Interviewer: The target is an NlpC/P60 domain-containing protein: MKFLNLAVIFAAGALTMPTAPEMITPEVEARELEKRTGSGIVAAAEKEKGIPYVYGGGGCKGPSKGGFDCSGLTQFAVCKAQGKTIPRTAQTQYHSTMGKRYPRSQAKEGDLLFWATNGDCTSKVVHTGIYIKPGLMINAAHTGTPVREESIWTSSGGEEICPDVVRFW

The starting minibinder is: QSVSEAQYRRAERLARRKRREYQRRFDELRRRGASEEELAELGDEYFDAILDALAEAGAAGMPRRELHYFVLKFDYRELLQ

Modelled complex:
């Protein structure tokens, strides 16, 4: 028996030998430009709309344990778009030196928003979401609500929005 | 959903054991000059270990607010101080 079209296998890279370094293409150039904006972070999260909220769910590899929690979604989105593994919890993300902090009034698409118990953004950051545009975010909010876009709230259930966003792009 | 006092105390004991175990690993990474990303990757493993401790103790069903306080108590940033 002939191997399936040996010439095709050989021509199609059946040998998979090392080659010259990857060339810069228009597609590679576009990906590098997208990393200079936050649009890829939003795009990665948007593809996950409808995934259930699960406490402790999510990370760089996608949903886990059946879904995402708030900071599992943000870790996924940043990992997918930027190739960075940011810290796992909202508290550690807010204080991470892998990102740059900006006043929330200067938020841009793909920045991360944060909320803290009683406004203690030093030690009690408990929620995060991804800024899309004024008034709108995408987040994994709580059990019973899938990943979705929703209005940016400033205060809910003793959780107060923090004064800064964190930019990981 | 509520969790008994005994389940909560068991969760704390299991989480403290994980914290001691991971403290040594964080200390070693820091001594070697590990990047913040490397520390975050170990932090992912540690976070899952804390959630496993909650589940093992039968305490994973506690109210959301109490889950947050528990996770904040055992946040890996506390191991970097």
């Amino acid at each position: 028996m002939k191997f399936l079209n040996l010439a095709v296998i050989f021509a199609a890279g059946a040998l998979t030998m090392p080659t010259a370094p990857e060339m810069i293409t228009p597609e590679v150039e576009a990906r590098e430009l997208e990393k200079r904006t936050g649009s890829g972070i939003v795009a990665a999260a948007e593809k996950e709309k409808g995934i259930p909220y699960v406490y402790g769910g999510g990370g760089c590899k996608g949903p886990s344990k059946g879904g995402f929690d708030c900071s599992g979604l943000t870790q996924f989105a940043v990992c997918k778009a930027q190739g960075k593994t940011i810290p796992r919890t909202a508290q550690t993300q807010y204080h991470s030196t892998m990102g740059k902090r900006y006043p929330r009034s200067q938020a841009k698409e793909g920045d991360l928003l944060f909320w803290a118990t009683n406004g203690d953004c030093t030690s009690k950051v408990v929620h995060t979401g991804i800024y899309i545009k004024p008034g709108l975010m995408i987040n994994a909010a709580h059990t019973g609500t899938p990943v979705r876009e929703e209005s940016i709230w400033t205060s809910s259930g003793g959780e107060e929005i923090c004064p800064d966003v964190v930019r990981f792009w | 959903q509520s969790v008994s006092e005994a389940q909560y105390r068991r969760a704390e004991r299991l989480a403290r054991r994980k914290r001691r175990e991971y403290q040594r690993r964080f200390d070693e990474l820091r001594r070697r000059g590990a990047s913040e990303e490397e520390l975050a990757e170990l932090g992912d493993e540690y976070f899952d270990a804390i959630l496993d401790a909650l589940a093992e103790a039968g305490a994973a069903g506690m109210p959301r607010r109490e889950l947050h306080y528990f996770v904040l108590k055992f946040d890996y940033r506390e191991l970097l101080q």

All structures and binding effects discussed here are predicted by computation, not measured.

What does the first mutant, p.Phe47His + p.Leu72Tyr, do?

Designer: Binder Phe47 rests on target Gly56, Arg88 and Thr89, and binder Leu72 on target Gln91 and Lys124. Predicted affinity is lower than the starting design's. Tyr72 gains a hydrogen bond to the target's Val125 backbone, but His47 keeps only Arg88. The lost phenyl packing may outweigh that gain, though neither mutation is isolated.

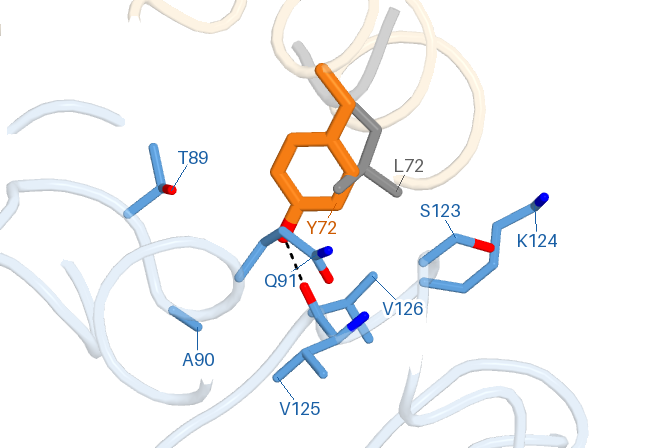
Binder p.Leu72Tyr is shown near target Gln91 and Val125, with the old side chain gray, the new one orange and target residues blue. Dashes in these pictures mark polar contacts in a single prediction; the discussion ignores those that don't recur across predictions.

Interviewer: What about p.Asp75Glu?

Designer: Asp75, in a binder loop, hydrogen-bonds to target Thr89. The mutation is expected to reduce affinity greatly. No reliable bound arrangement emerges, so I can only infer that the extra methylene misplaces the carboxylate.

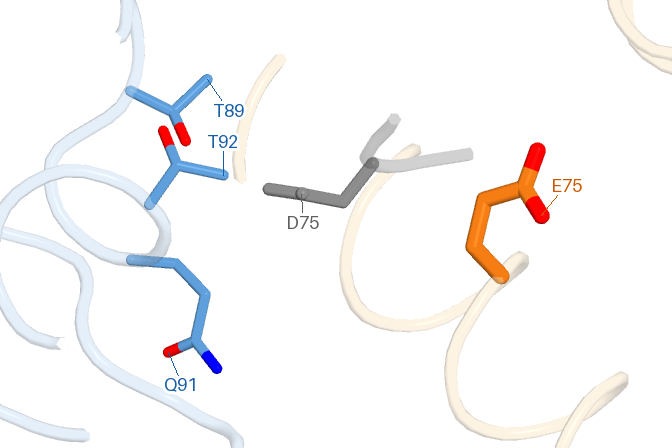
Binder p.Asp75Glu is overlaid on the incumbent's pose beside target Thr89, Gln91 and Thr92.

Interviewer: And a smaller polar residue there, p.Asp75Ser?

Designer: It replaces the same partner of target Thr89, and predicted affinity is much lower. Ser75 only grazes target Thr92, which binder Tyr76 no longer leans on. A short hydroxyl apparently cannot stand in for the carboxylate.

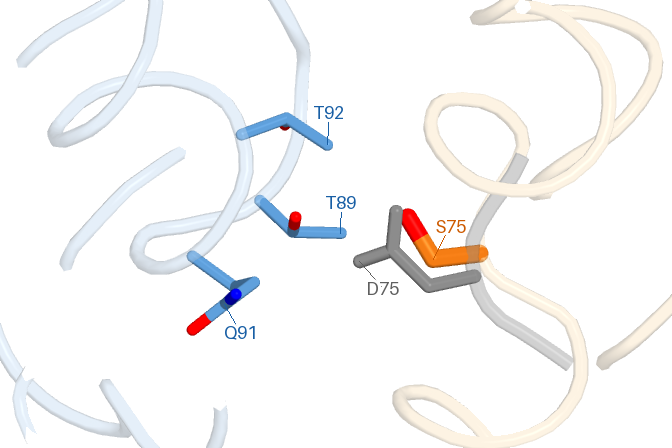
Target Thr89, Gln91 and Thr92 appear around binder p.Asp75Ser.

Interviewer: How does p.Arg64Lys + p.Val71Ile fare?

Designer: In binder helix 3, Arg64 forms a salt bridge with target Glu159, and Val71 touches target Tyr55. Predicted affinity is about unchanged, so the incumbent stays. Ile71 still meets Tyr55, Lys64 merely brushes target Tyr53, Ala141 and His142, and binder Asp75 loses its hydrogen bond. The contacts don't explain why these losses cost so little.

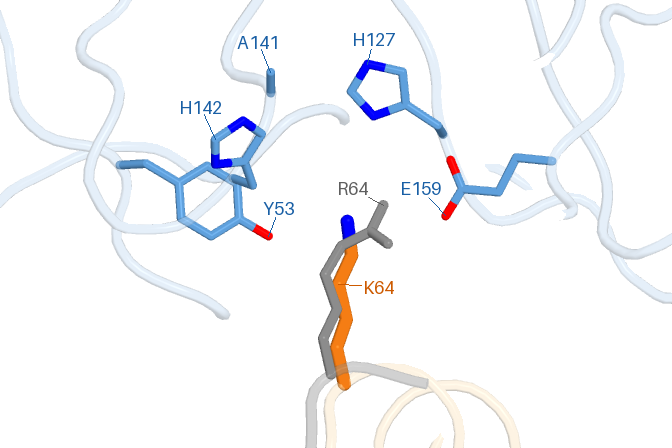
Binder p.Arg64Lys is drawn with target Tyr53, His142 and Glu159.

Interviewer: What happens with p.Glu36Tyr?

Designer: Glu36, in binder helix 2, hydrogen-bonds to target Ser96, Thr97 and the Met98 backbone. Predicted affinity is far lower. Tyr36 bonds to the target's Thr85 backbone instead, and binder Glu37, Ala40 and Glu41 each lose a contact. The bulky ring probably shifts how this helix sits.

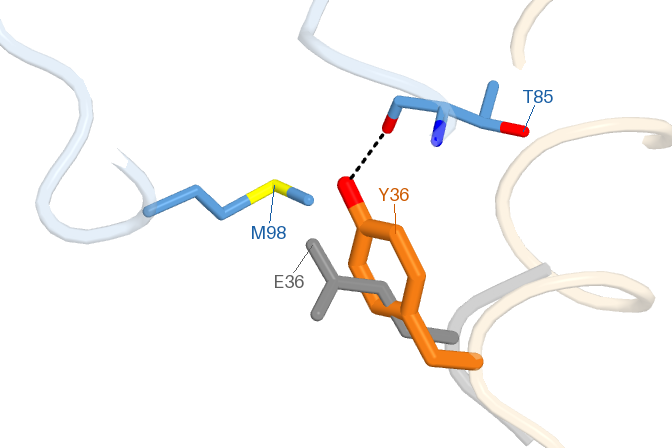
Binder p.Glu36Tyr appears near target Thr85 and Met98, with the old binder overlaid on the new pose.

Interviewer: And p.Asp75Ala, back in the loop?

Designer: This removes the group that bonds to target Thr89, and is expected to reduce affinity sharply. The mutant cannot be placed with confidence. Taken with glutamate and serine, it suggests that both aspartate's length and its carboxylate matter.

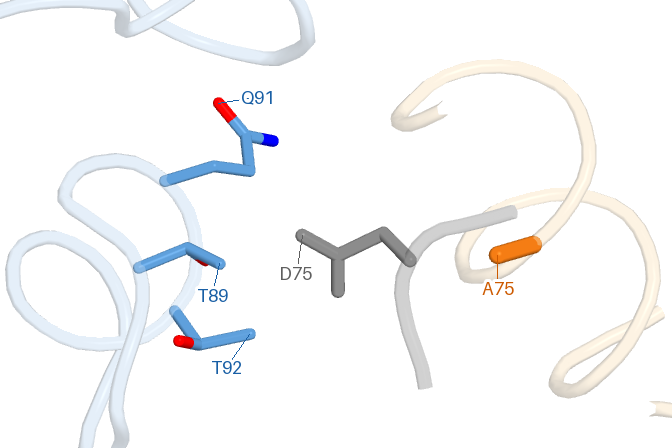
Binder p.Asp75Ala is superimposed on the incumbent's pose near target Thr89 and Thr92.

Interviewer: What does p.Arg77Tyr do?

Designer: Arg77, in binder helix 4, lies against target Thr92. Predicted affinity is higher, and this mutant becomes the incumbent. Tyr77 spreads across target Gln91, Thr92 and His95, while binder Leu72 and Asp75 gain packing. A flat ring likely covers this target helix better than a flexible arginine does.

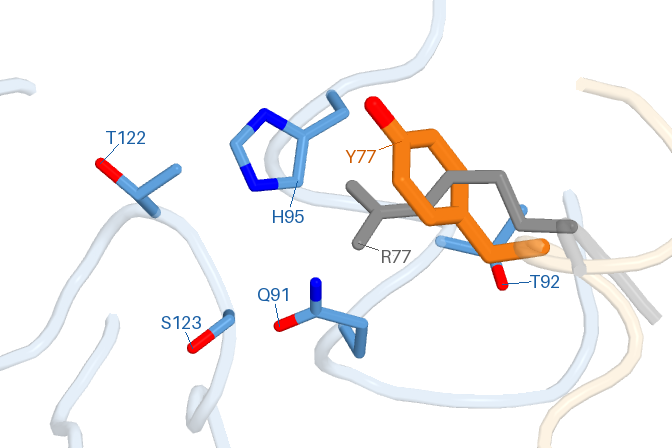
Binder p.Arg77Tyr is shown with target Gln91, Thr92 and His95.

Interviewer: And next door, p.Tyr76Thr?

Designer: Binder Tyr76 sits on target Pro87 and Thr92. Predicted affinity is much lower than the new incumbent's. Thr76 scarcely reaches Thr92 and misses Pro87. Aromatic rings often stack well on proline, and threonine seems too short to compensate.

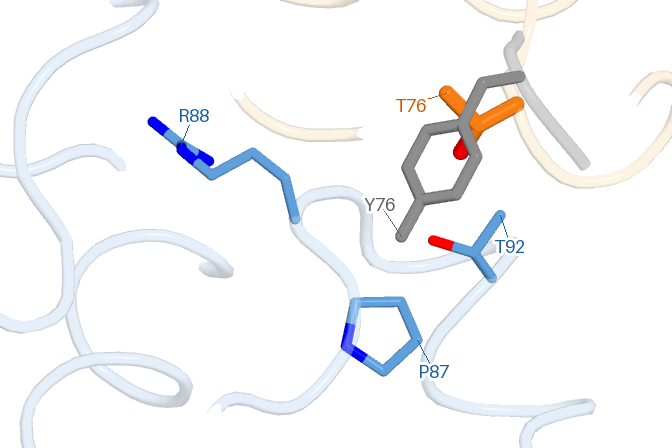
Target Pro87, Arg88 and Thr92 are drawn beside binder p.Tyr76Thr.

Interviewer: How about p.Leu51Phe + p.His68Trp?

Designer: Binder Leu51, in helix 2, contacts target Tyr55 and Gly56, while binder His68, in helix 3, contacts target Val126. The pair is expected to reduce affinity greatly. There is no dependable model of the complex. Two larger side chains may crowd this patch, but either alone could be responsible.

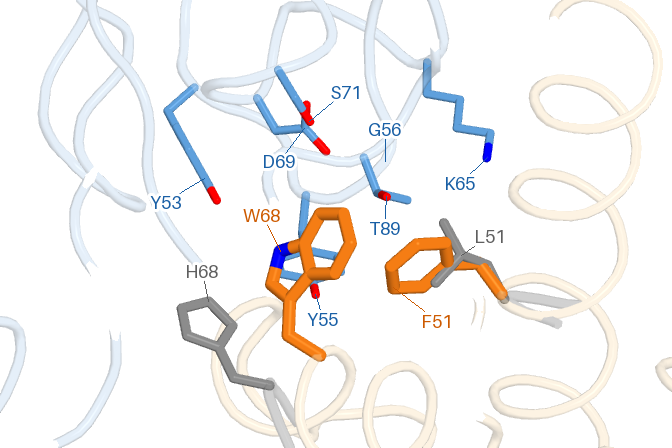
Binder p.Leu51Phe + p.His68Trp is overlaid on the incumbent's pose near target Tyr55 and Gly56.

Interviewer: What comes of p.Glu37Thr + p.Arg64Tyr?

Designer: Binder Glu37 touches target Thr85 and bonds to its backbone. Binder Arg64 pairs with target Glu159 and bonds to the target's Ala141 backbone. Predicted affinity is lower. Tyr64 keeps the Ala141 bond and engages target Tyr53 and Tyr55, without the salt bridge, while Thr37 hardly meets Thr85. Binder Glu36 and Glu41 also lose packing, so a looser helix 2 may contribute.

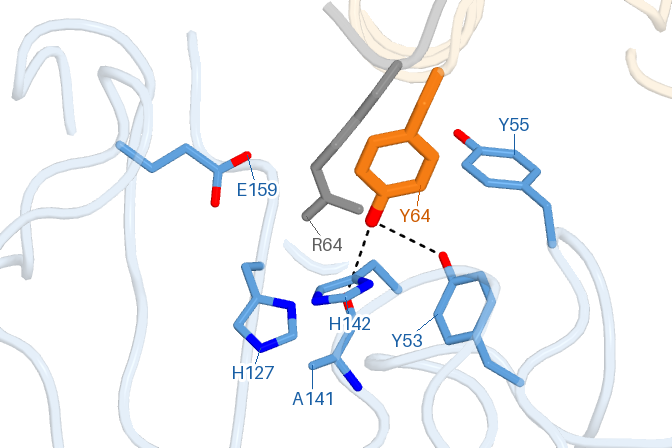
Binder p.Arg64Tyr appears among target Tyr53, Tyr55, Ala141 and Glu159.

Interviewer: And p.His68Lys + p.Asp75Gln?

Designer: Binder His68 touches target Val126, and binder Asp75 now bonds to both Thr89 and Thr92 of the target. Predicted affinity is far lower. The binding geometry is uncertain. Losing aspartate could suffice, judging by the single mutants, so lysine's effect is unknown.

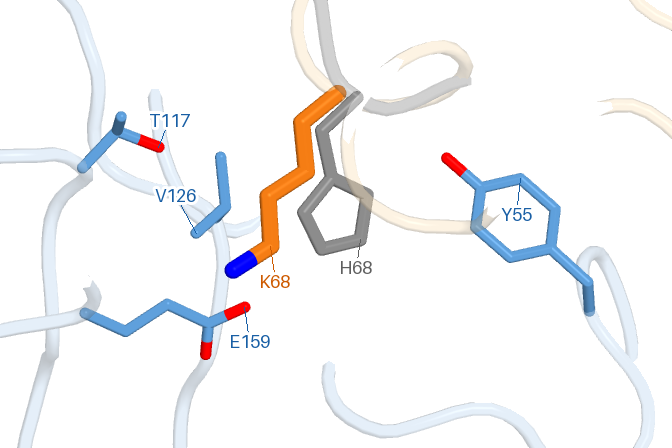
Binder p.His68Lys is laid onto the incumbent's pose beside target Tyr55 and Val126.

Interviewer: What about p.Glu37Lys + p.Phe47Met?

Designer: Binder Glu37 bonds to the target's Thr85 backbone, and binder Phe47 covers target Gly56, Arg88 and Thr89. This mutant is expected to reduce affinity steeply. Lys37 only skims Thr85, and Met47 retains just Thr89. Both lost contacts plausibly matter, and lysine also brings positive charge near target Lys84.

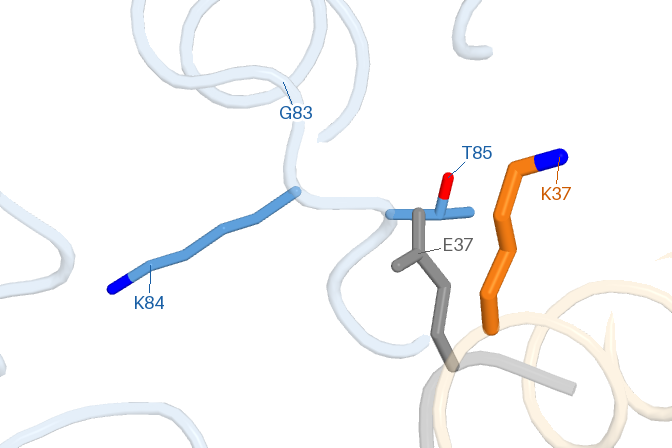
Binder p.Glu37Lys is drawn with target Gly83, Lys84 and Thr85.

Interviewer: How does p.Asp44Gln + p.Asp48Gln compare?

Designer: In binder helix 2, Asp44 hydrogen-bonds to target Gln75, and Asp48 forms a salt bridge with target Lys65. Predicted affinity is much lower. No trustworthy placement results, leaving it unclear whether added length or lost charge matters, and at which position.

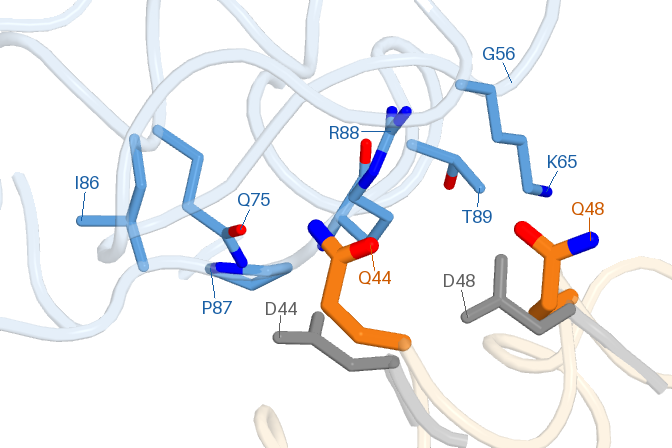
Binder p.Asp44Gln + p.Asp48Gln is superimposed on the incumbent's pose near target Lys65 and Gln75.

Interviewer: And p.Ala40Thr + p.Leu67Phe?

Designer: Binder Ala40, in helix 2, meets target Pro87, and binder Leu67, in helix 3, meets target Tyr55. Predicted affinity is essentially the same, and neither mutation is kept. Phe67 stays on Tyr55, while Thr40 moves to target Thr85 as binder Glu37 loses hold of it. The contacts seem to be traded with little net gain.

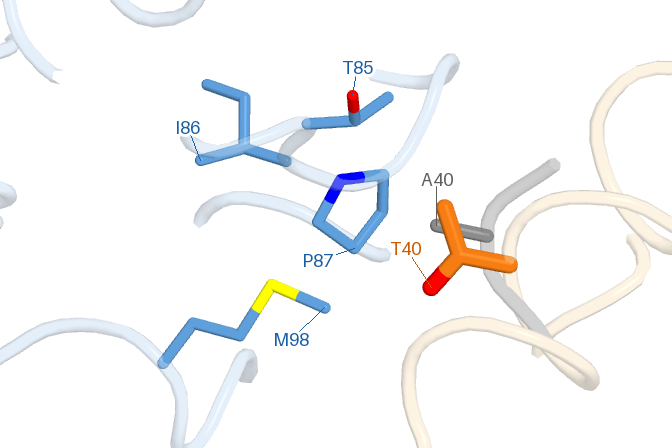
Target Thr85 and Pro87 are shown beside binder p.Ala40Thr.

Interviewer: What does p.Asp44Ser + p.Arg64Glu do?

Designer: Binder Asp44 bonds to target Gln75, and binder Arg64 to target Glu159 and the Ala141 backbone. Together the mutations are expected to enhance affinity, and both join Tyr77 in the incumbent. Ser44 keeps the Gln75 bond, Glu64 hydrogen-bonds to target Tyr53 and Thr143, and binder His68 gains a bond to target Tyr55. This network may more than repay the lost salt bridge, though neither mutation can be credited alone.

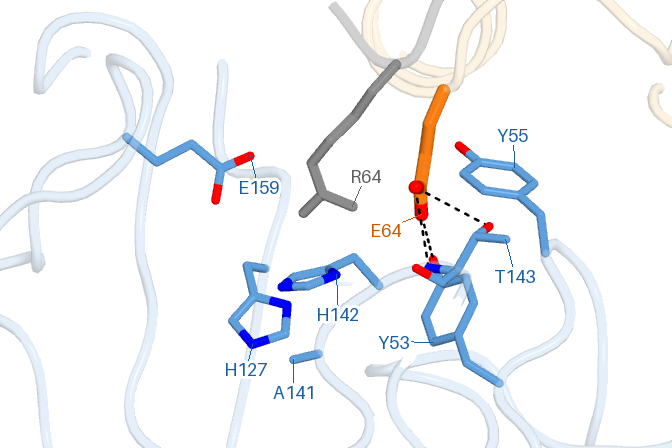
Binder p.Arg64Glu appears with target Tyr53, Thr143 and Glu159.

Interviewer: And p.Leu51Met?

Designer: Binder Leu51 lies against target Tyr55 and Gly56. Predicted affinity is higher, so this mutant becomes the incumbent. Met51 keeps both partners. New hydrogen bonds link binder His68's backbone to target Tyr55, and binder Tyr76 to the target's Arg88 backbone, while binder Asp48 loses its salt bridge. Flexible methionine perhaps lets the interface settle more snugly.

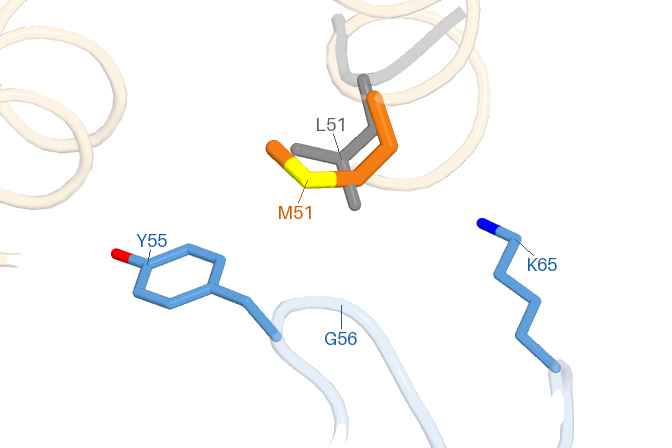
Binder p.Leu51Met is shown near target Tyr55, Gly56 and Lys65.

Interviewer: Which design is best overall?

Designer: The one carrying p.Asp44Ser + p.Leu51Met + p.Arg64Glu + p.Arg77Tyr. Its predicted affinity is far higher than the starting design's, and its interface is modelled with confidence. Its sequence is: QSVSEAQYRRAERLARRKRREYQRRFDELRRRGASEEELAELGSEYFDAIMDALAEAGAAGMPERELHYFVLKFDYYELLQ

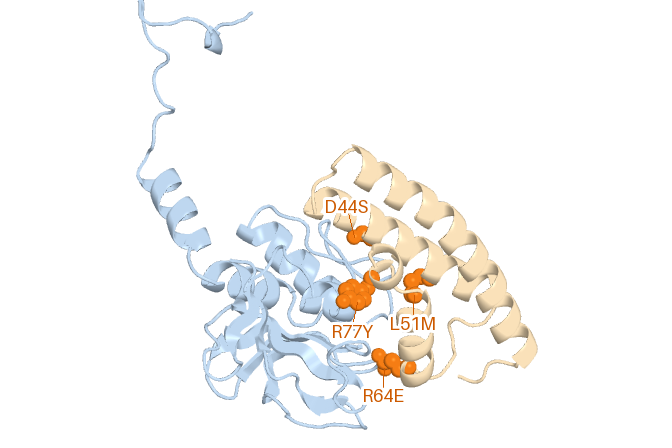
The final complex shows the target in pale blue, the binder in pale orange and the changed side chains as orange spheres.

Interviewer: What does this target want from a binder?

Designer: The predictions favor covering target Pro87 through His95 with the binder's aromatic Phe47, Tyr76 and Tyr77, alongside a loop Asp75 bonded to target Thr89. Around target Tyr55, they favor nonpolar binder residues, namely Met51, Leu67 and Val71, with His68 adding hydrogen bonds. Polar binder residues complete the interface: Glu36 near target Met98, Glu37 at target Thr85, and the jointly introduced Ser44 and Glu64 at target Gln75 and Tyr53. Neither starting salt bridge appears essential.

They argue most clearly against replacing binder Asp75, shrinking Tyr76 or putting a bulky ring at position 36. Paired mutants also caution, less specifically, against replacing binder Phe47 or Glu37, enlarging positions 51 and 68 together, or placing glutamine at both 44 and 48.